Side-chain substitutions in a minibinder against a fungal BTB domain-containing protein

The target was a BTB domain-containing protein from Mycenaceae, or possibly one domain of it: MSVQTPIELVRSTDFWFDDGTIILQVGNTLYRVYRGLLASRSTVFHDTFSMPQPESTMEEHNQIEGCPVVQLHDKERDFTHFLKALHHYGSYKGMAVSGVMELSSVLRLSDKYDVATLRESMVSILCDIYPSSLDEWLKRDEAVPPGYRIARQDCLTVLNLARELNIRSILPGAMYLVAVTQGLSVLYGGPGKRIRNVDDRKRYTLAFPELMLARRRVAATFLIREEEVDDCENEEGECDTERFCWLAEDLPSEPDPLKGELYWNDFDVCSPCLEQARETYNEAREELWDSLPDIFDLGTWEELLA

The starting design was a 66-residue minibinder: MSSYIEEQREKTKKFINRLVSKGVVKRLLGDRLSEEKVDNLIENLEILGFERPVPRGFAEYLRENQ

A model of the two together, with the target as the first chain:
Amino acid sequence: MSVQTPIELVRSTDFWFDDGTIILQVGNTLYRVYRGLLASRSTVFHDTFSMPQPESTMEEHNQIEGCPVVQLHDKERDFTHFLKALHHYGSYKGMAVSGVMELSSVLRLSDKYDVATLRESMVSILCDIYPSSLDEWLKRDEAVPPGYRIARQDCLTVLNLARELNIRSILPGAMYLVAVTQGLSVLYGGPGKRIRNVDDRKRYTLAFPELMLARRRVAATFLIREEEVDDCENEEGECDTERFCWLAEDLPSEPDPLKGELYWNDFDVCSPCLEQARETYNEAREELWDSLPDIFDLGTWEELLA
Amino acid sequence: MSSYIEEQREKTKKFINRLVSKGVVKRLLGDRLSEEKVDNLIENLEILGFERPVPRGFAEYLRENQ
């Protein structure tokens, strides 16, 4: 008899079916569920349950209420999220997840247990939030599912998750957001507080100076006009005076040109000149976006989308 | 990339030459630019690809034509 206090096992309040055929132990939590559901959704569970059961799982002390007890080494919180997703009736498309932590739990475990439809649904959510075109990127707030809460630090979790699970199309956008929100701090700290992949730390570090300069260039390039605007409605040189005055100001050192629109109301030029400035800014933003994979040494957008 | 950088340098150079040739710089310097604003201008032009370092005479030109 052990001299240690017995570990207290707790039944899941949400996943204890009185007619369940198997009990899964994850940490200190017991889940009574159905072998058939697990096997039908997961090729890993299907293959595991197709093998002859070990004699130890059939012994009385390895059973509870006549169900064999199987220990899994996942985190309890992750597994509860995973079971919730597995018991979701109907299509997984548009299935509600509350944020990056729940999404990560479901995605990691659906990948581990080979639940292809869940994995695809979770990847689809990430691709909607971290799209591969600038037009979609600028409107990404509209792509966030109902009930999904975005936090500023989510991008680091997403970057690490994308690399772990080889979700290549979201890497440039995630790496960009880490760069503009967290800077170089993500090179240090524990696994949850840093870029985990060693090669991605190298990519990030080497890209950071180039990206910081590119952001400043893009954010200010609308102030440069090599040719006069033919339709300029102001007196000669008046709109150029405004451009020059802005160039002499203390422009932001850490702009985010891939987020929203500029406050164009403060740029006191005529309407044709304003339209040309917006067009120049949008062209520069497209060039930055198109170059993001190259800046981070991730290849090309074409390669990442293949 | 070198093609993009060279294009930006030429675009910035043409813009500044146009402003100088049209007297825009001289008109603005009639209200004497502060040292801080001249420093901002130089930094912003360098970021936009105007030669590095800023051409030797440019900062002097701005100050002397205040």

The site was mostly helical, with a nonpolar patch formed by target I224, F244, L247 and A248. It also included the basic R216 and R217 and several acidic loop residues. Binder helix 1 laid F15 and L19 on the patch and paired R18 and K22 with target carboxylates, helix 2 gathered around F244, and helix 3 ran from E249 to the two arginines. Throughout, residues numbered above 200 are the target's and the rest are the binder's. All structures and binding outcomes here were predicted by computation, and none was measured. Each mutant was compared with its parent, the best design up to that point.

E43A came out behind in the prediction and was dropped. In helix 3, E43 had formed a salt bridge with target R216. Alanine has no charge to offer an arginine, and the mutant could not be placed reliably on the target, which suggested that the ion pair helped to position this helix.

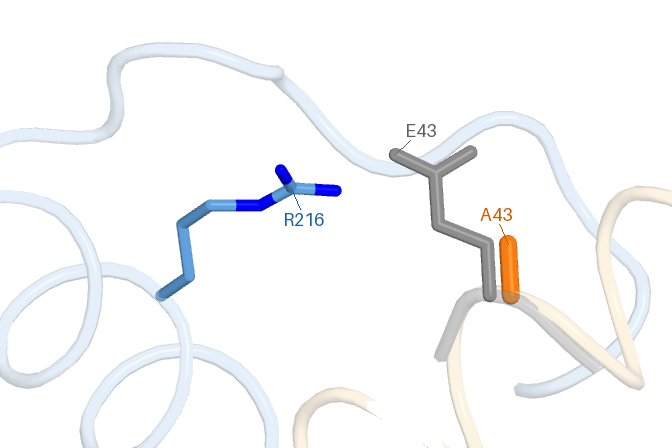
E43A is shown beside target R216, with the old side chain in gray, the new one in orange and the target in blue. Throughout, dashed lines are the polar contacts of just the one model drawn; the text counts only contacts that most of the models share.

L28A ranked higher and became the parent. The helix 2 leucine had rested against target F244 and C245, whereas alanine reached only F244. Some packing elsewhere also disappeared, including that of binder F15 on L247. Lost contacts did not explain an improvement, though a smaller side chain may have fitted more easily beside the aromatic ring.

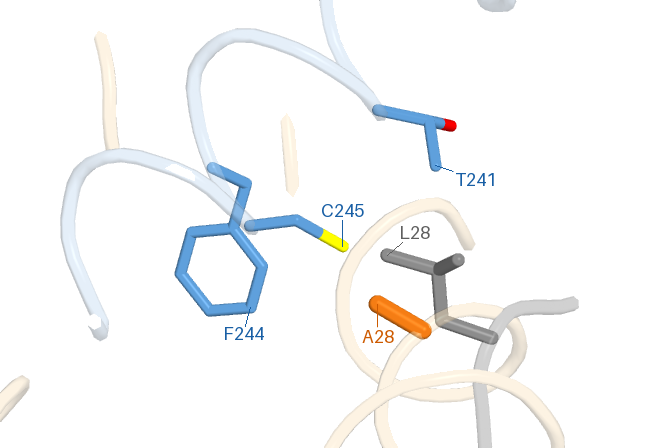
L28A is shown with target T241, F244 and C245.

With L19Q, the modelled interaction got much weaker, so leucine stayed. L19 in helix 1 had lain against target D240 and F244, and with glutamine no dependable binding mode emerged. A likely reason is that an amide pressed against a phenyl ring gives up water without finding good hydrogen-bond partners.

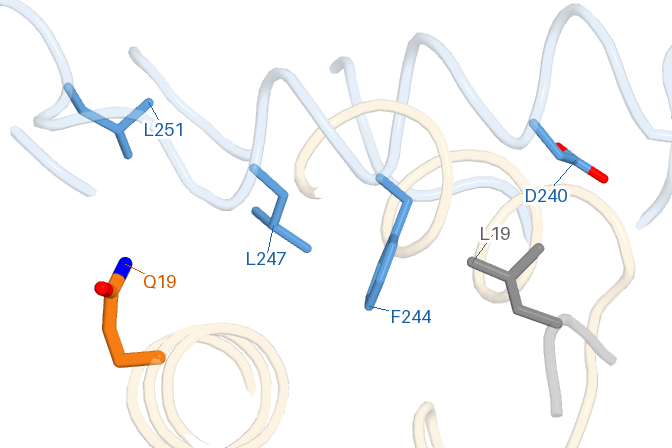
L19Q is overlaid on the parent's pose, with target D240, F244, L247 and L251.

Y4W/S21E/P55L came out far ahead in the prediction, and all three substitutions were carried forward. Y4 in helix 1 had touched target E287, and the larger tryptophan reached A284 as well. Binder I16 also gained contact with F244. Neither position 21 in helix 1 nor position 55 in helix 4 engaged the target consistently, before or after. The broader ring was the most visible change, but the gain could be assigned only to the set.

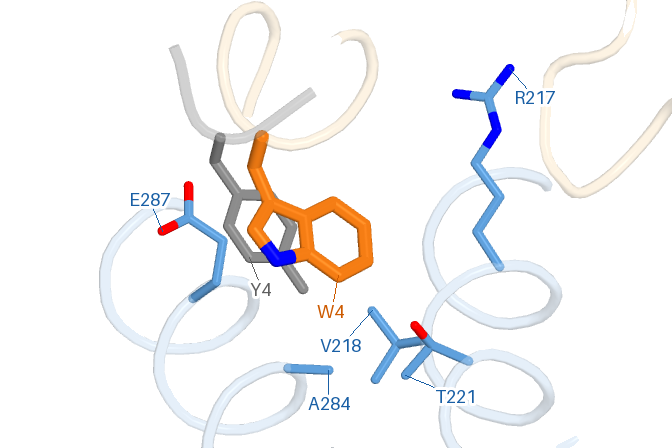
Y4W is shown with target R217, V218, T221, A284 and E287.

W4F/F15G/N44L was computed to be strongly unfavorable and was discarded. In the parent, W4 had met target A284 and E287, and F15 had nestled among I224, R225 and R243. N44 in helix 3 had touched L251 and hydrogen-bonded to the backbone of L247 and E249. The mutant had no well-defined position on the target. Glycine removes a ring and destabilizes helices, while a leucine side chain cannot hydrogen-bond, so there were several plausible causes that could not be separated.

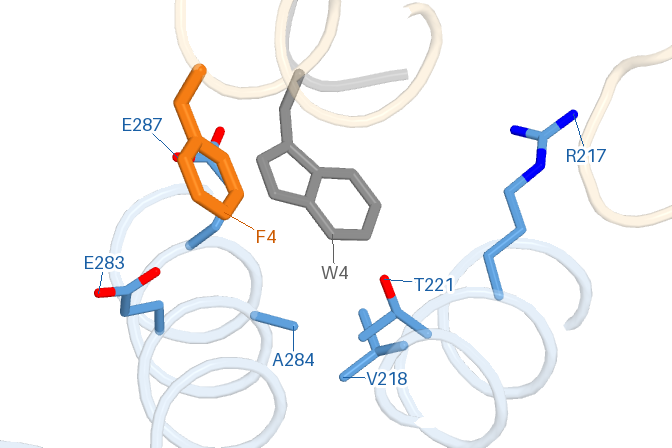
W4F is overlaid on the parent's pose, with target R217, V218, T221, E283, A284 and E287.

I47K ranked far lower, leaving the parent in place. I47 in helix 3 had packed against target L213, R216 and R217, with a backbone hydrogen bond to R217. Lysine only grazed L213 and R216, and binder I5 lost its own contact with R217. Arginine has an aliphatic stem on which isoleucine can rest, and a flexible, positively charged replacement probably packed poorly there and was repelled as well.

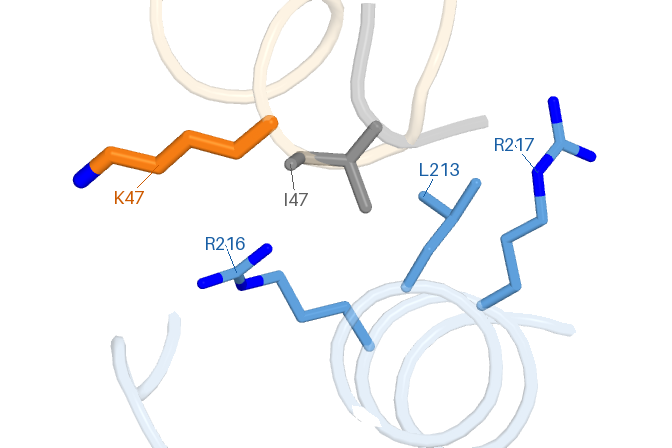
I47K is shown with target L213, R216 and R217.

A28S left the prediction essentially unchanged, and alanine was retained. Serine touched target F244 as alanine had, and binder L33 gained contact with the same ring. Tolerance of a hydroxyl suggested that small size mattered more here than strict hydrophobicity.

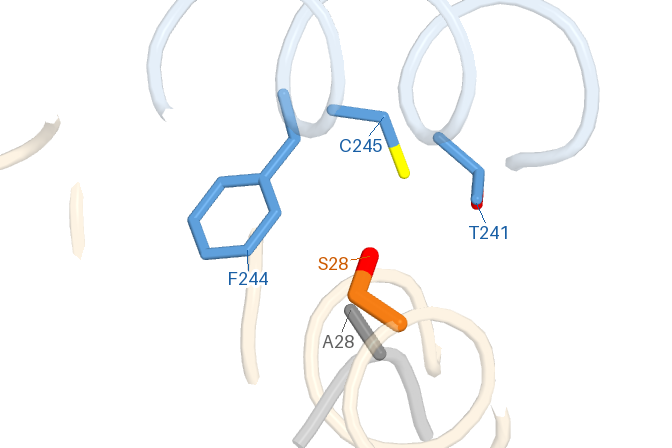
A28S is shown with target T241, F244 and C245.

I5T ranked about level with the parent and was not adopted. The isoleucine, early in helix 1, had leaned on target R217, while the shorter, more polar threonine found no lasting partner. Binder M1 and W4 also lost contacts with E287, but K22 gained a salt bridge to D240 and V24 gained packing. Either these changes offset each other or the N-terminal contacts contributed little.

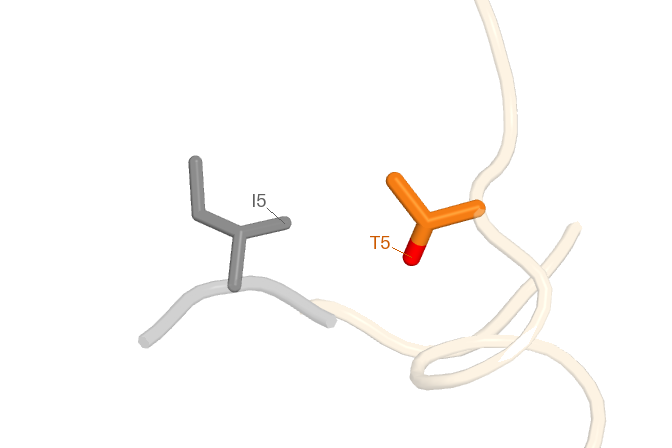
I5T is shown with the parent overlaid on the mutant's pose and no target residue near enough to draw.

The reversion A28L was expected to reduce affinity, so alanine again stayed. Both side chains contacted target F244, but with leucine, binder I16 left that ring and W4 left A284, while new contacts appeared at E236 and G237. Together with the alanine and serine results, this suggested that bulk at position 28 nudged the binder into a less favorable fit.

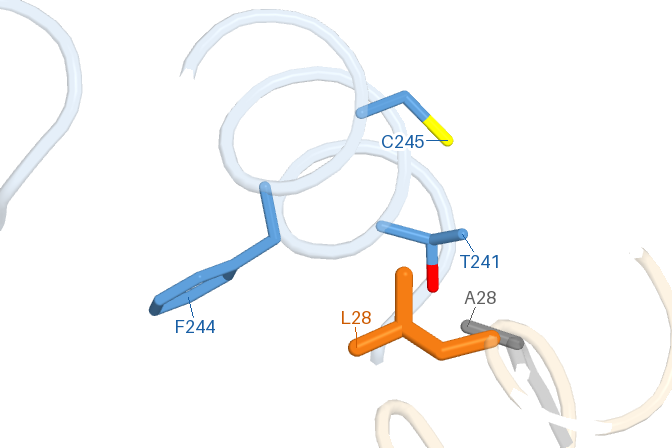
A28L is shown with target T241, F244 and C245.

N40D made the modelled interaction far weaker and was rejected. N40 in helix 3 had hydrogen-bonded to the backbone of target A248 and sat against A248, E249 and D250. The mutant's placement was too uncertain to assign contacts. Aspartate has nearly the shape of asparagine, but it cannot donate a side-chain hydrogen bond and would bring negative charge next to two acidic residues. Either effect could account for the loss.

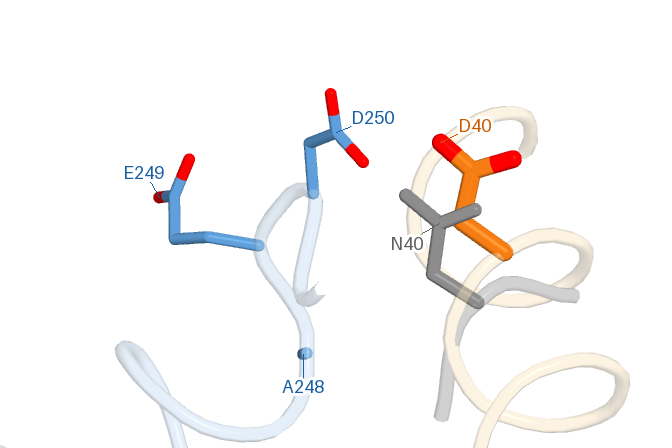
N40D is shown with target A248, E249 and D250.

L19F/V25L/R32K fell far behind in the prediction, and none of it was kept. F19 still met target D240 and F244, and L25 in helix 2 still met F244. R32, in the same helix, had formed a salt bridge with E242 and touched C245, and lysine maintained neither. Crowding by two enlarged side chains around F244 was one possible cause and the missing salt bridge another, but this mutant did not distinguish them.

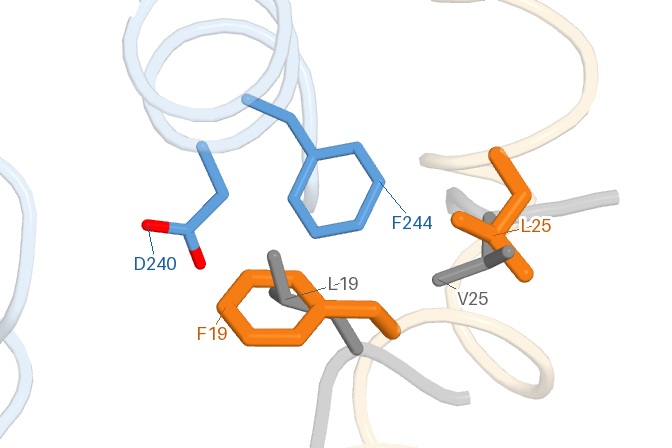
L19F and V25L are shown with target D240 and F244.

I47D was computed to be highly unfavorable, and isoleucine remained. Aspartate made a backbone hydrogen bond to target R216 but gave up the packing on L213, R216 and R217, and it formed no salt bridge with either arginine. Since both signs of charge had now fared badly, loss of nonpolar packing was a better common explanation than repulsion.

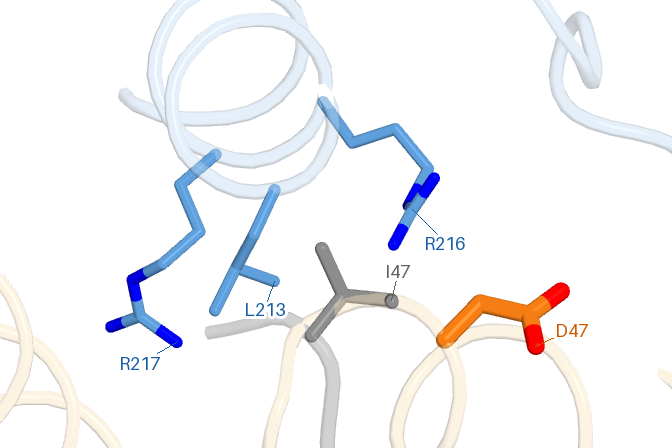
I47D is shown with target L213, R216 and R217.

W4K made little difference to the predicted interaction and was not carried forward. Tryptophan had lain against target A284 and E287, whereas lysine made no persistent contact. As with I5T, binder K22 gained a salt bridge to D240 and V24 gained packing. Tryptophan thus appeared dispensable, a further reason not to credit it alone for the gain from Y4W/S21E/P55L.

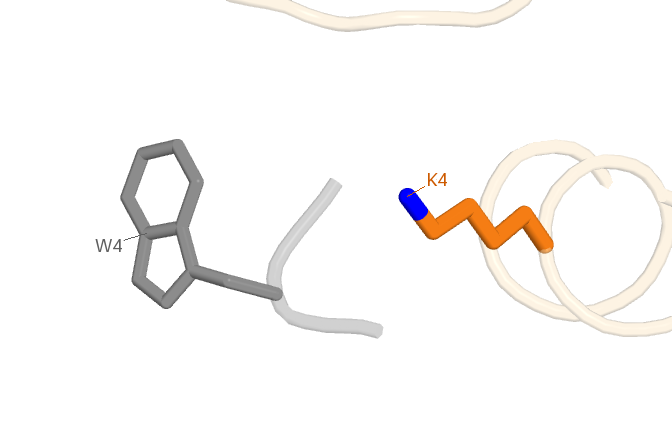
W4K is shown with the parent overlaid on the mutant's pose and no target residue near enough to draw.

F50L was expected to enhance affinity, and this mutant became the parent. Neither side chain at this loop position held a contact with the target. Elsewhere, binder R18 traded its salt bridge with E228 for packing and no longer sat close to the like-charged R225, while T12 lost contact with I224. Relief of repulsion may have helped, but the contacts gave no direct explanation.

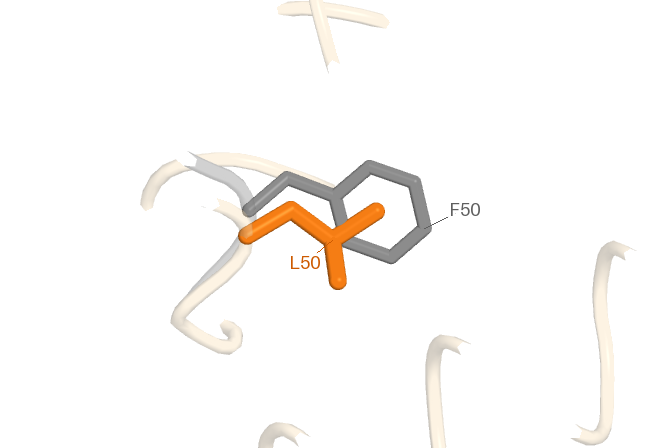
F50L is shown with no target residue close enough to draw.

L33M was neutral in the prediction, so leucine was kept. This loop residue had touched target F244, and the longer methionine reached A248 too. Both nonpolar side chains apparently suited the patch, and the added contact brought no evident benefit.

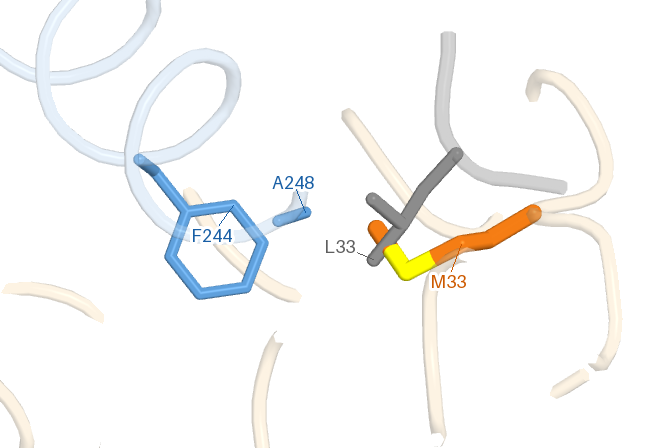
L33M is shown with target F244 and A248.

Q8W/V24R/N44Y ranked far lower and was set aside. Q8 in helix 1 had only brushed target T221, V24 in helix 2 had rested on D240 and T241, and N44 had hydrogen-bonded to the backbone of L247 and E249. With all three enlarged, no trustworthy arrangement of the complex was found. Tyrosine was unlikely to reproduce asparagine's close backbone bonds, but clashes at either other position could also have been responsible.

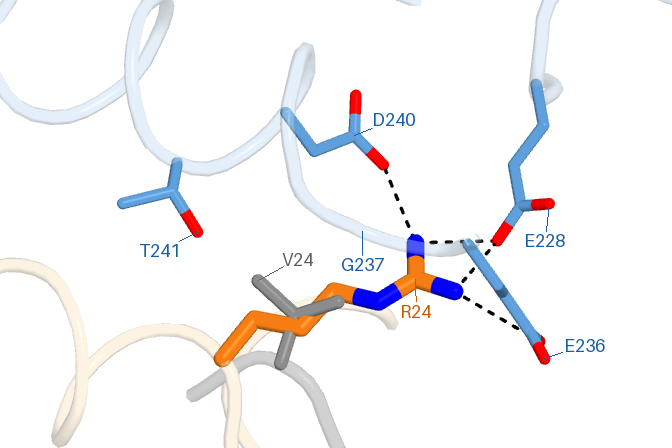
V24R is shown with target E228, E236, G237, D240 and T241.

The best design overall carried Y4W/S21E/L28A/F50L/P55L, ranked far above the start and had a confidently predicted interface: MSSWIEEQREKTKKFINRLVEKGVVKRALGDRLSEEKVDNLIENLEILGLERPVLRGFAEYLRENQ

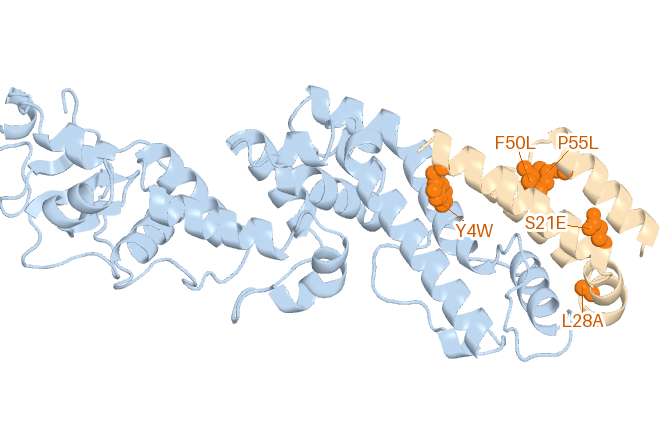
The final complex is shown with the target in pale blue, the binder in pale orange and the side chains that differ from the start as orange spheres.

For this target, the predictions favored a close nonpolar fit around F244, supplied by binder L19, V25, L33 and L41, with a small residue such as alanine or serine at position 28. Along helix 3 they favored a neutral hydrogen-bond donor at 40, an acid at 43 to pair with target R216, and a nonpolar side chain at 47 against L213 and the arginines. F15 and N44 also looked worth preserving, although they were changed only in combinations. R18, K22 and K37 supplied salt bridges to the acidic surface but were never varied. Positions 4 and 5 tolerated polar replacements, and leucine was preferred to phenylalanine at 50 without directly engaging the target. The features to avoid, according to the predictions, were a polar amide at 19, leucine's bulk at 28, negative charge at 40, loss of the acid at 43 and either charge at 47.